# Recognition of N5-carboxyaminoimidazole ribonucleotide mutase by a nanobody

The surface covered by the binder lay on bacterial N5-carboxyaminoimidazole ribonucleotide mutase, where a helix from early in the chain, the last helix and the neighbouring loops came together. It mixed aliphatic side chains with charged ones. The binder was a nanobody of 118 residues, with three variable loops, CDR1 to CDR3. Every structure and outcome described here was computed, and none was measured.

Target sequence: MDFDTVLVGIIMGSESDREVMQPAADTLKELGIPHEVNVISAHRNPRQVADYAENAKGRGLKVIIAGAGKAAALPGVVASMTPLPVIGVPVKTSDLGGMDSLLSIVQMPPGVPVACMAINGSRNAAIMAAKILATLE

Starting nanobody: QGQLVESGGGLVQPGGSLRLSCADAGDINILTISAWYRQAPGKERELVARITSRGRTNYADFVKGRFTISRDNAKSTLYLQMNSLKPEDTAMYYCARIDLSEGLRIYWGQGTRVTVSA

A model of the two together, with the target as the first chain:
């Protein structure tokens, strides 16, 4: 008898990111992939981010999808603290149209990668997570 | 694109059992997920169970150990064994093949009706 373990964690830096990130949750639901959604600010709640990232594997998560706008520190901070693959979603905001979040996510130092989707590309983040899960069996 | 054909639905009393079958001649590879979904009147379609090409299974919370998904590759058939049925299980049951290659593609069957009532 198997009950579903949450396999994908969706996190975002602000409640204002929810509209952009919702397609990821909708896609995982359509595919029947157990997931969770949390809002955790890397700049305001860094200890909460650390706790989430460090415990994710032990809780059974296989992939983390992290979305953030502006100085989008969340994906990179999470990636530095977890052995799990992190898929980053740059969220568009008014000042720079998402160029700031895109560059904040992709320009990670050697050894600490984040796999980045297009600006606002949360549906594709979910599809990539599904592909990763299919290969991990 | 292959056609999926469900069978085994019917009328059953609470506490009863049914075994659903889904004939699916489509190719199964590492990017393939087979699943059963259900849709009750007035509700959204929801996942019941899924099984990967290598046999890993996942179930919705409402299943609570009452249902078992399985696949017989030699017969190209997906099964759902449903035990301890409740009136809340009344729905149209659909089998599905989810193909993650070339984007996301889901193949649906036409459905088989399950009615649980006295």
């Amino acid at each position: 008898m198997d009950f579903d373990t949450v396999l994908v964690g969706i996190i975002m830096g602000s409640e204002s990111d929810r509209e952009v990130m919702q397609p990821a949750a909708d896609t995982l639901k359509e595919l029947g992939i157990p997931h969770e959604v949390n809002v955790i600010s890397a700049h305001r709640n860094p200890r909460q981010v650390a706790d989430y990232a460090e415990n994710a594997k032990g809780r059974g998560l296989k992939v983390i999808i992290a979305g953030a706008g502006k100085a989008a520190a969340l994906p990179g901070v999470v990636a530095s603290m977890t052995p799990l693959p992190v898929i980053g979603v740059p969220v568009k905001t008014s000042d720079l149209g998402g160029m700031d979040s895109l560059l904040s996510i992709v320009q990670m130092p050697p050894g600490v990668p984040v796999a980045c989707m297009a600006i606002n590309g949360s549906r594709n983040a979910a599809i990539m997570a599904a592909k990763i899960l299919a290969t991990l069996e | 694109q292959g056609q999926l054909v469900e069978s085994g639905g019917g009328l059953v009393q609470p506490g009863g059992s049914l075994r659903l079958s889904c004939a699916d001649a489509g190719d199964i590879n590492i990017l393939t997920i087979s699943a059963w979904y259900r849709q009750a009147p007035g509700k959204e379609r929801e996942l019941v169970a899924r099984i990967t090409s290598r046999g890993r299974t996942n179930y919705a919370d409402f299943v609570k150990g009452r249902f078992t998904i399985s696949r017989d590759n030699a017969k190209s058939t997906l099964y759902l064994q449903m035990n301890s049925l409740k009136p809340e299980d009344t729905a149209m049951y659909y089998c599905a093949r989810i193909d993650l290659s070339e984007g996301l593609r889901i193949y649906w069957g036409q459905g088989t009706r399950v009615t649980v009532s006295a």

Residues are numbered sequentially along each chain, without an antibody numbering scheme. The starting nanobody could not be placed reliably on the target.

## 1. T52I and I106R

Swapping in T52I and I106R left the nanobody a weaker predicted binder than the starting design. The mutations replaced a hydroxyl-bearing side chain with a hydrocarbon in CDR2 and added a positive charge to CDR3. Neither complex had a dependable geometry, so contacts could not explain the loss, and both mutations were dropped.

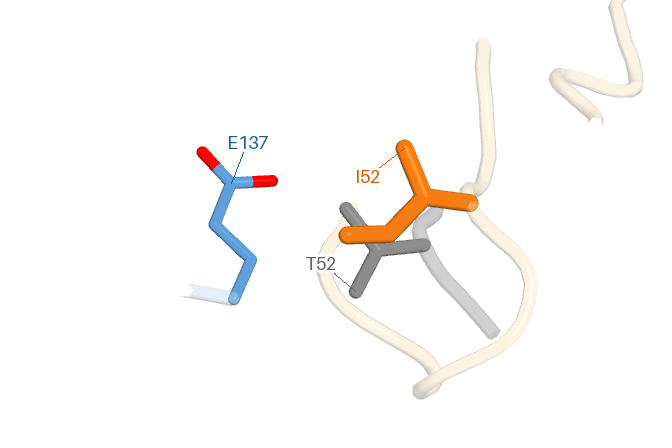
T52I near target Glu137, with the old side chain in gray, the new one in orange and the target in blue. These views use one predicted model apiece and draw its polar contacts as dashes; the description keeps to bonds found in a majority of the models.

## 2. R54N

Carrying R54N, the binder formed a weaker modelled interaction than the starting design did. A long, cationic CDR2 side chain became a short, neutral amide. With the binder's placement still uncertain, no particular contact could be blamed. Arg54 stayed.

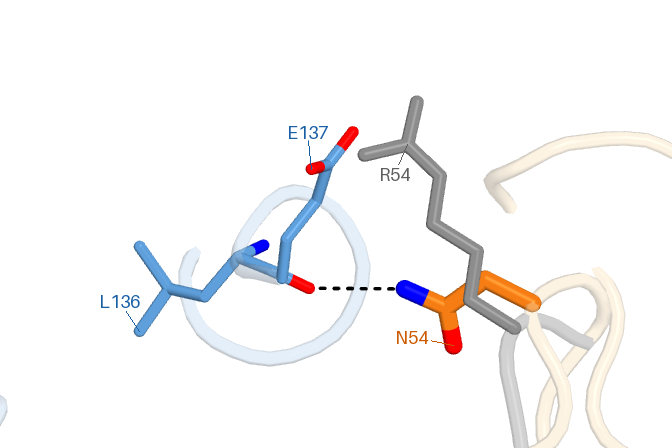
R54N beside target Leu136 and Glu137.

## 3. I30A and Y59G

In the presence of I30A and Y59G, predicted binding appeared essentially unaffected. Both mutations removed bulk. Ala30 in CDR1 grazed target Ala134 and Thr135, while Gly59 in CDR2 just reached target Met1 and Phe3. Such marginal contacts apparently offered little, and the pair was not kept.

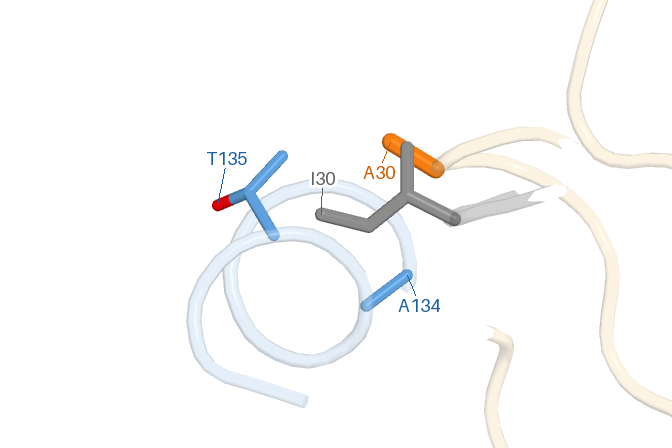
I30A with target Ala134 and Thr135.

## 4. Y59R and L104Q

Introducing Y59R and L104Q made the nanobody a poorer binder in the prediction. CDR2 exchanged an aromatic ring for a charge, and CDR3 a hydrophobic side chain for a polar one. No reliable complex emerged to show which change mattered, and both were discarded.

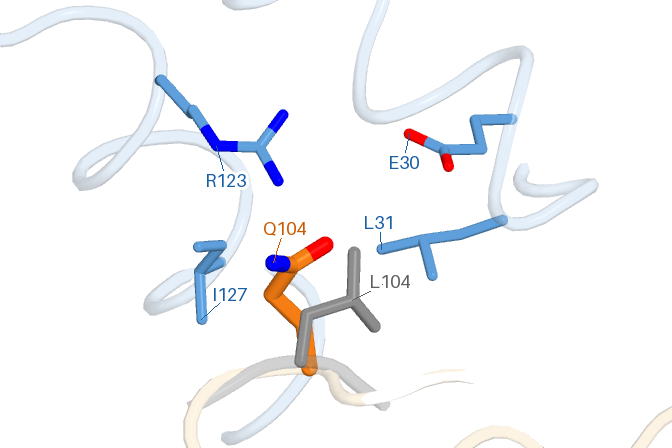
L104Q among target Glu30, Leu31, Arg123 and Ile127.

## 5. R50T and R56K

With R50T and R56K, the computed interaction roughly matched that of the starting design. Within CDR2, the short Thr50 brushed target Leu31, and Lys56 lay against target Glu137. Lysine preserved a positive charge suited to that acidic neighbour, but the pair brought no advantage, and both arginines remained.

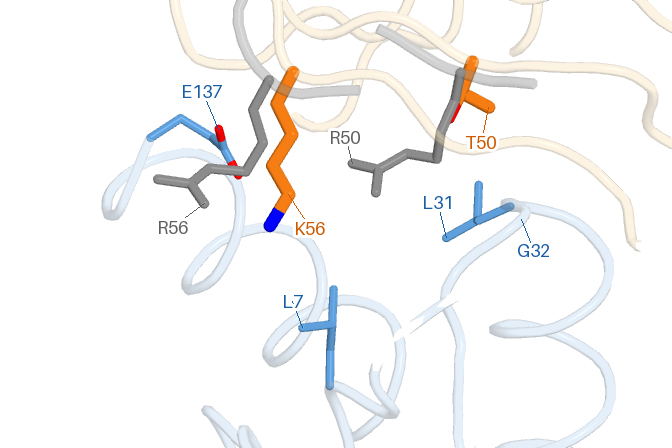
R56K and R50T with target Leu7, Leu31, Gly32 and Glu137.

## 6. Y59N

With Y59N present, modelled binding appeared much the same. Asn59 in CDR2 made only glancing contact with target Phe3. As in design 3, losing the tyrosine ring had no evident cost at this stage. The mutation was not carried forward.

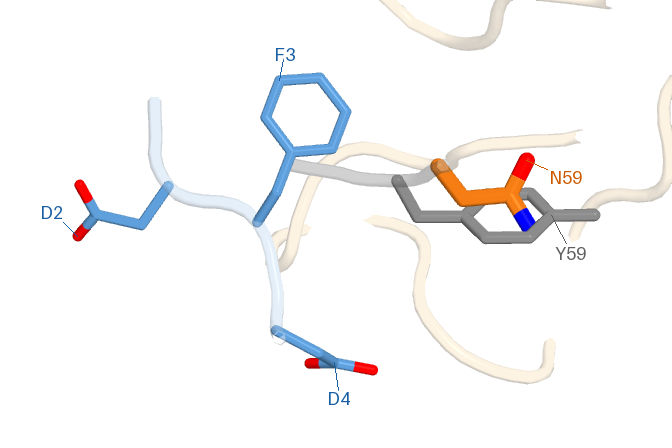
Y59N near target Asp2, Phe3 and Asp4.

## 7. S53I

Swapping in S53I left the nanobody about as good a predicted binder as before. A branched hydrocarbon replaced a small polar side chain in CDR2, yet the binder still found no well-defined position on the target. The starting sequence remained the best design so far.

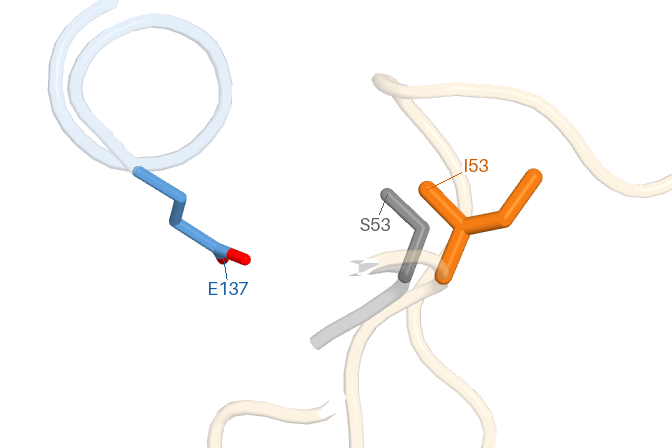
S53I near target Glu137.

## 8. N58F

Carrying N58F, the binder formed a stronger predicted interaction than the starting design did. The complex now had a defined arrangement, with Phe58 of CDR2 resting on target Gly32 and Pro34. Glycine leaves the backbone accessible and proline presents a nonpolar ring, so this loop probably made a good seat for a flat aromatic group. This became the best design so far.

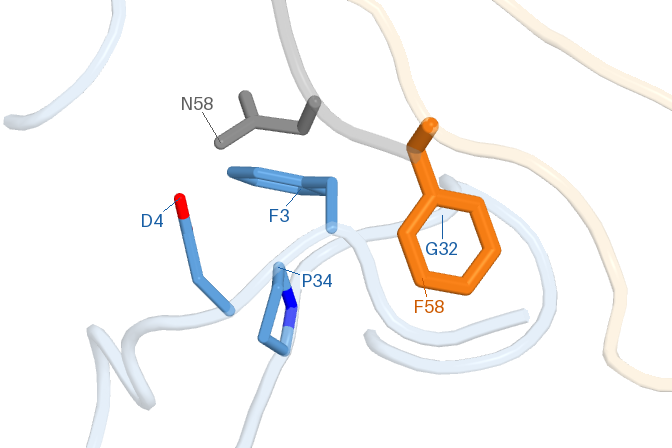
N58F with target Phe3, Asp4, Gly32 and Pro34.

## 9. T52F

In the presence of T52F, added to N58F, predicted binding appeared greatly enhanced. Thr52 in CDR2 had formed a hydrogen bond to target Glu137, whereas Phe52 nestled against target Ile33, Leu133 and Ala134. Elsewhere, binder Leu31 met target Lys131, and binder Arg50 gained a hydrogen bond to the backbone of target Leu31. Binder Arg54 lost its bond to the backbone of target Glu137.

Covering the hydrophobic patch probably outweighed the lost polar contacts. Isoleucine here had brought no benefit in design 1, although it came with I106R and without Phe58. T52F was carried forward.

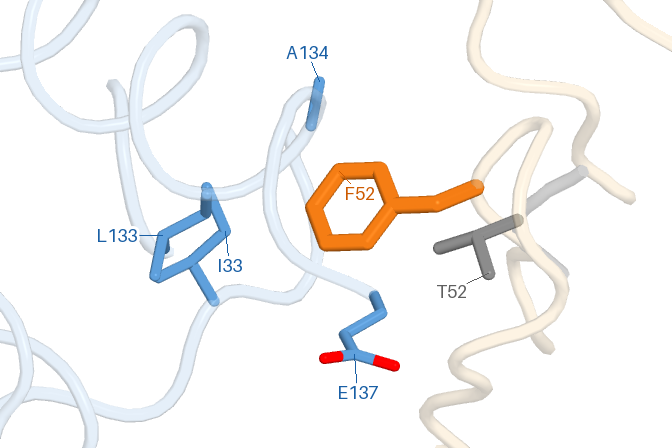
T52F with target Ile33, Leu133, Ala134 and Glu137.

## 10. I30V and I33L

Swapping in I30V and I33L, both in CDR1, gave a weaker predicted binder than the best design so far. Ile30 had leaned on target Thr135, but Val30 held no lasting contact. Binder Leu33 skimmed target Leu31, as the isoleucine had, and also Ala134.

CDR2 gained contacts: Phe52 reached target Glu137, Gly55 formed a backbone hydrogen bond with that residue, and Arg56 met target Leu7. These additions apparently failed to offset the changes in CDR1, and the pair was set aside.

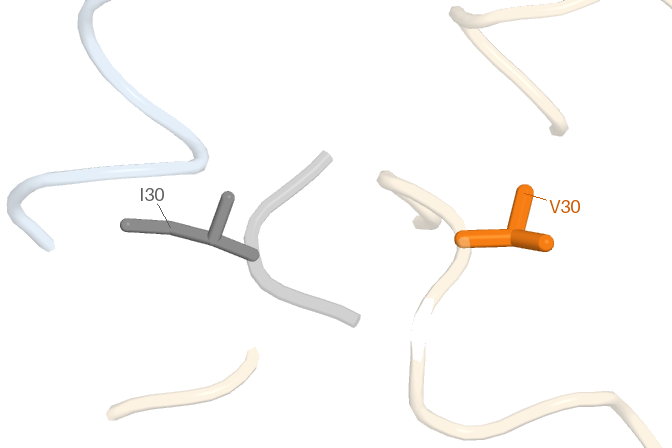
I30V, with the old binder laid onto the new pose and no target residue close enough to be drawn.

## 11. I30V and E102Y

Carrying I30V and E102Y, the binder formed a stronger modelled interaction than the best design so far. This time Val30 retained the contact with target Thr135, which binder Leu31 also reached. Binder Phe52 and Arg56 gained contacts with target Glu137 and Leu7, respectively, while binder Arg50 lost its hydrogen bond to the backbone of target Leu31.

Neither glutamate nor tyrosine at CDR3 position 102 touched the target consistently, so any contribution there was presumably indirect, through charge or loop shape. Neither mutation could be credited alone, and both were kept.

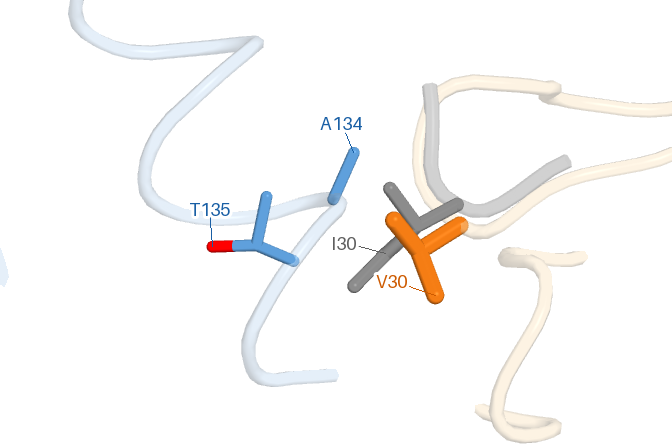
I30V beside target Ala134 and Thr135.

## 12. R54N

With R54N in this background, computed binding appeared sharply diminished. Arg54 in CDR2 had hydrogen-bonded to the backbone of target Thr135 and stretched along Leu136 and Glu137. Asn54 offered only a bond to the backbone of target Leu136. Binder Arg56 gained a bond to the backbone of target Glu137, but binder Leu31, Arg50 and Phe52 lost their packing against target Thr135, Gly32 and Glu137, respectively.

The reach of arginine, and perhaps its charge, seemed to suit the acidic end of the target chain. As in design 2, Arg54 was retained.

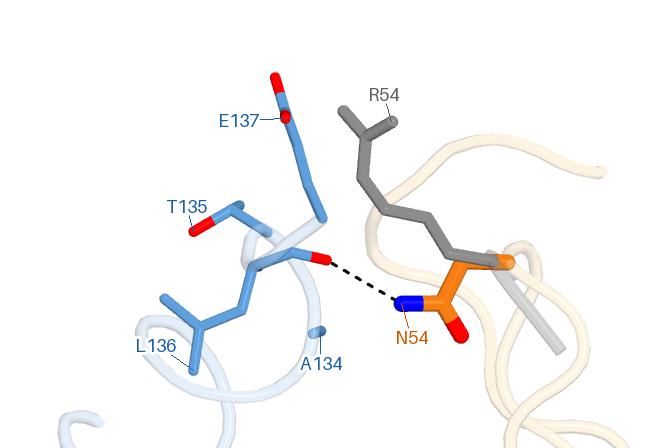
R54N with target Ala134, Thr135, Leu136 and Glu137.

## 13. G55T

Introducing G55T left the nanobody a much weaker predicted binder. Gly55 in CDR2 had formed a backbone-to-backbone hydrogen bond with target Glu137, whereas Thr55 merely brushed that residue and target Phe3. Binder Leu31 and Arg56 parted from target Thr135 and Leu7, respectively.

New hydrogen bonds, from binder Arg50 to the backbone of target Leu31 and from the backbone of binder Leu100 to target Lys131, did not compensate. Glycine probably allowed a loop conformation that the branched threonine resisted, and it was kept.

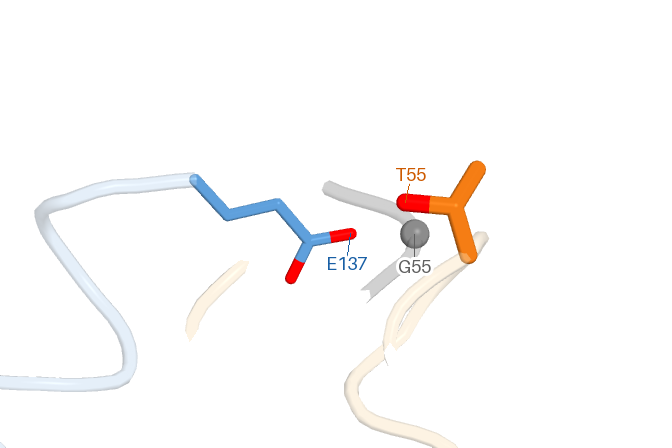
G55T beside target Glu137.

## 14. F52T

Carrying the reversion F52T, the binder formed a far weaker predicted interaction than the best design so far. Phe52 had lain against target Leu133 and Glu137, while threonine scarcely reached the latter. The binder shifted, and its Leu31, Arg50 and Arg56 lost their packing against target Thr135, Gly32 and Leu7, respectively. Together with design 9, this suggested that the ring anchored the surrounding interface. Phe52 stayed.

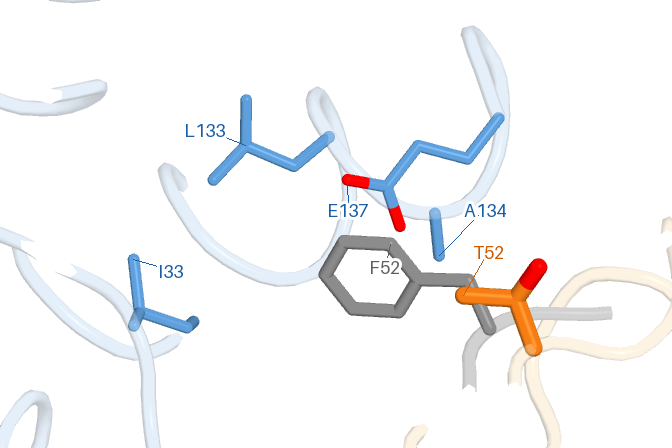
F52T with target Ile33, Leu133, Ala134 and Glu137.

## 15. G55S

In the presence of G55S, modelled binding appeared diminished. The backbone of Ser55 still hydrogen-bonded to target Glu137, and binder Arg50 regained its bond to the backbone of target Leu31. However, binder Val30 and Leu31 left target Thr135, and binder Arg56 left target Leu7. Serine cost less than threonine had, consistent with a turn that tolerated side chains less well as they grew. Gly55 was retained.

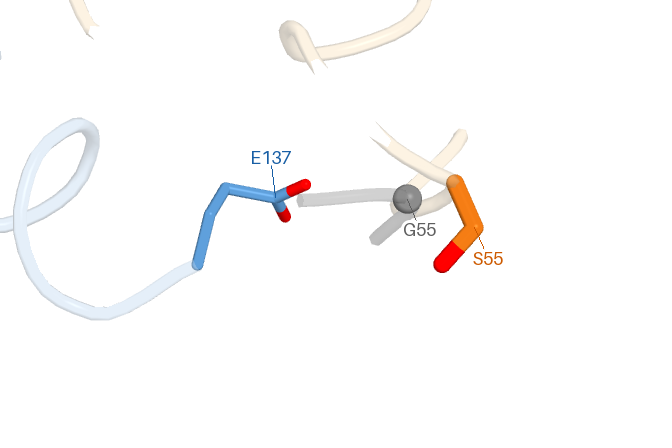
G55S beside target Glu137.

## 16. F58N

Swapping in the reversion F58N left the nanobody a weaker computed binder. Asn58 still rested on target Gly32 but lacked the ring's contact with Pro34. In agreement with design 8, packing against the proline seemed to be the main contribution of Phe58, which was kept.

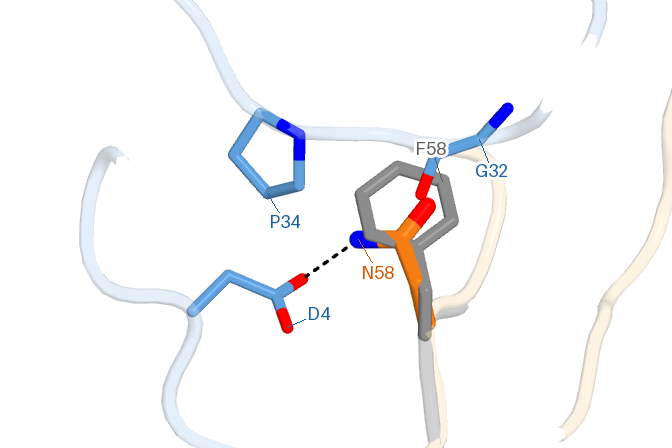
F58N with target Asp4, Gly32 and Pro34.

## 17. L104F

Carrying L104F, the binder formed a predicted interaction about equal to that of the best design so far. Leu104 in CDR3 had contacted target Ile127, and Phe104 extended to target Leu31 and Arg123 as well. Binder Arg50 also bonded to the backbone of target Leu31. The contacts did not explain why this wider footprint brought no gain, and leucine remained.

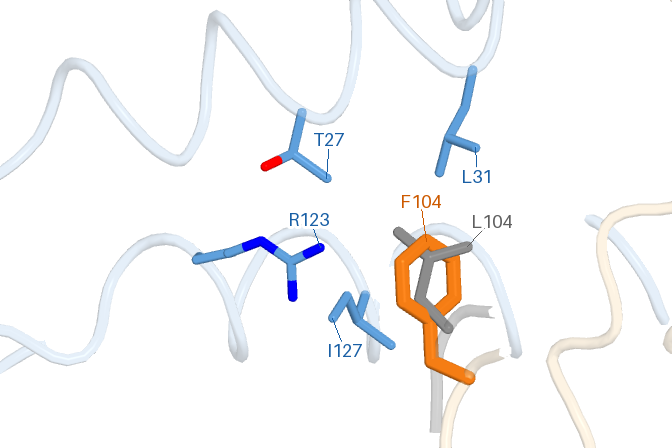
L104F among target Thr27, Leu31, Arg123 and Ile127.

## 18. L100T

With L100T present, predicted binding appeared greatly diminished. Leu100 in CDR3 had fitted against target Ala130 and Lys131, but with threonine the binder could no longer be placed reliably. The shorter, more polar residue probably could not cover the alanine methyl group and the hydrocarbon stem of the lysine. The mutation was rejected.

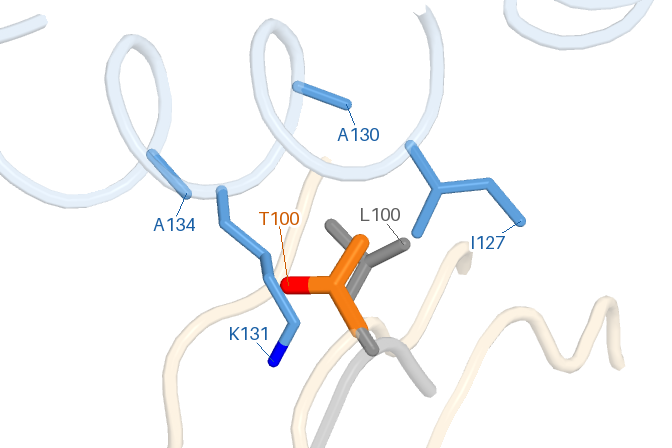
L100T with target Ile127, Ala130, Lys131 and Ala134.

## The resulting complex

Design 11 was the best overall, carrying I30V, T52F, N58F and E102Y. It was predicted to bind far better than the starting nanobody, although its interface was modelled with only moderate confidence.

Final nanobody: QGQLVESGGGLVQPGGSLRLSCADAGDINVLTISAWYRQAPGKERELVARIFSRGRTFYADFVKGRFTISRDNAKSTLYLQMNSLKPEDTAMYYCARIDLSYGLRIYWGQGTRVTVSA

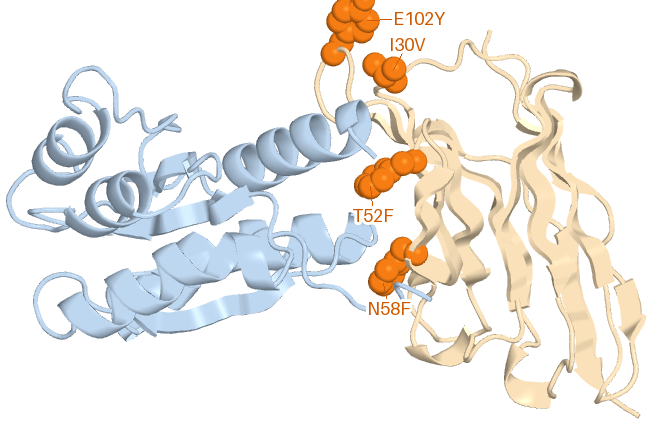
The whole final complex, with the target in pale blue, the binder in pale orange and the side chains that differ from the start as orange spheres.

## What the target wanted from a binder

The predictions favored hydrophobic anchors: phenylalanine at binder position 52 against target Leu133, phenylalanine at 58 over target Gly32 and Pro34, and leucine at 100 against target Ala130 and Lys131. Small polar replacements were costly at each, especially at 52 and 100.

At the end of the target chain, from Thr135 to Glu137, they favored the long side chain of binder Arg54 followed by Gly55, whose backbone bonded directly to the target's. Binder Arg56 added a salt bridge and a backbone hydrogen bond with target Glu137, although it was never mutated alone.

Other contacts completed the modelled interface, without their individual value being established. Binder Val30 and Leu31 covered target Thr135, binder Ile98 met target Leu31, and binder Leu104 met target Ile127, where phenylalanine served about equally well. Framework Tyr37 and CDR2 Arg50 hydrogen-bonded to the backbones of target Glu30 and Gly32, respectively. Binder Val30 and Tyr102 were supported only as a pair.

The predictions argued against making the anchors small and polar, shortening Arg54 to asparagine or adding a side chain at position 55. Extra hydrogen bonds alone were a poor guide, since they also arose in weaker designs. The favored binder kept its hydrophobic anchors seated and its CDR2 turn close against the end of the target chain.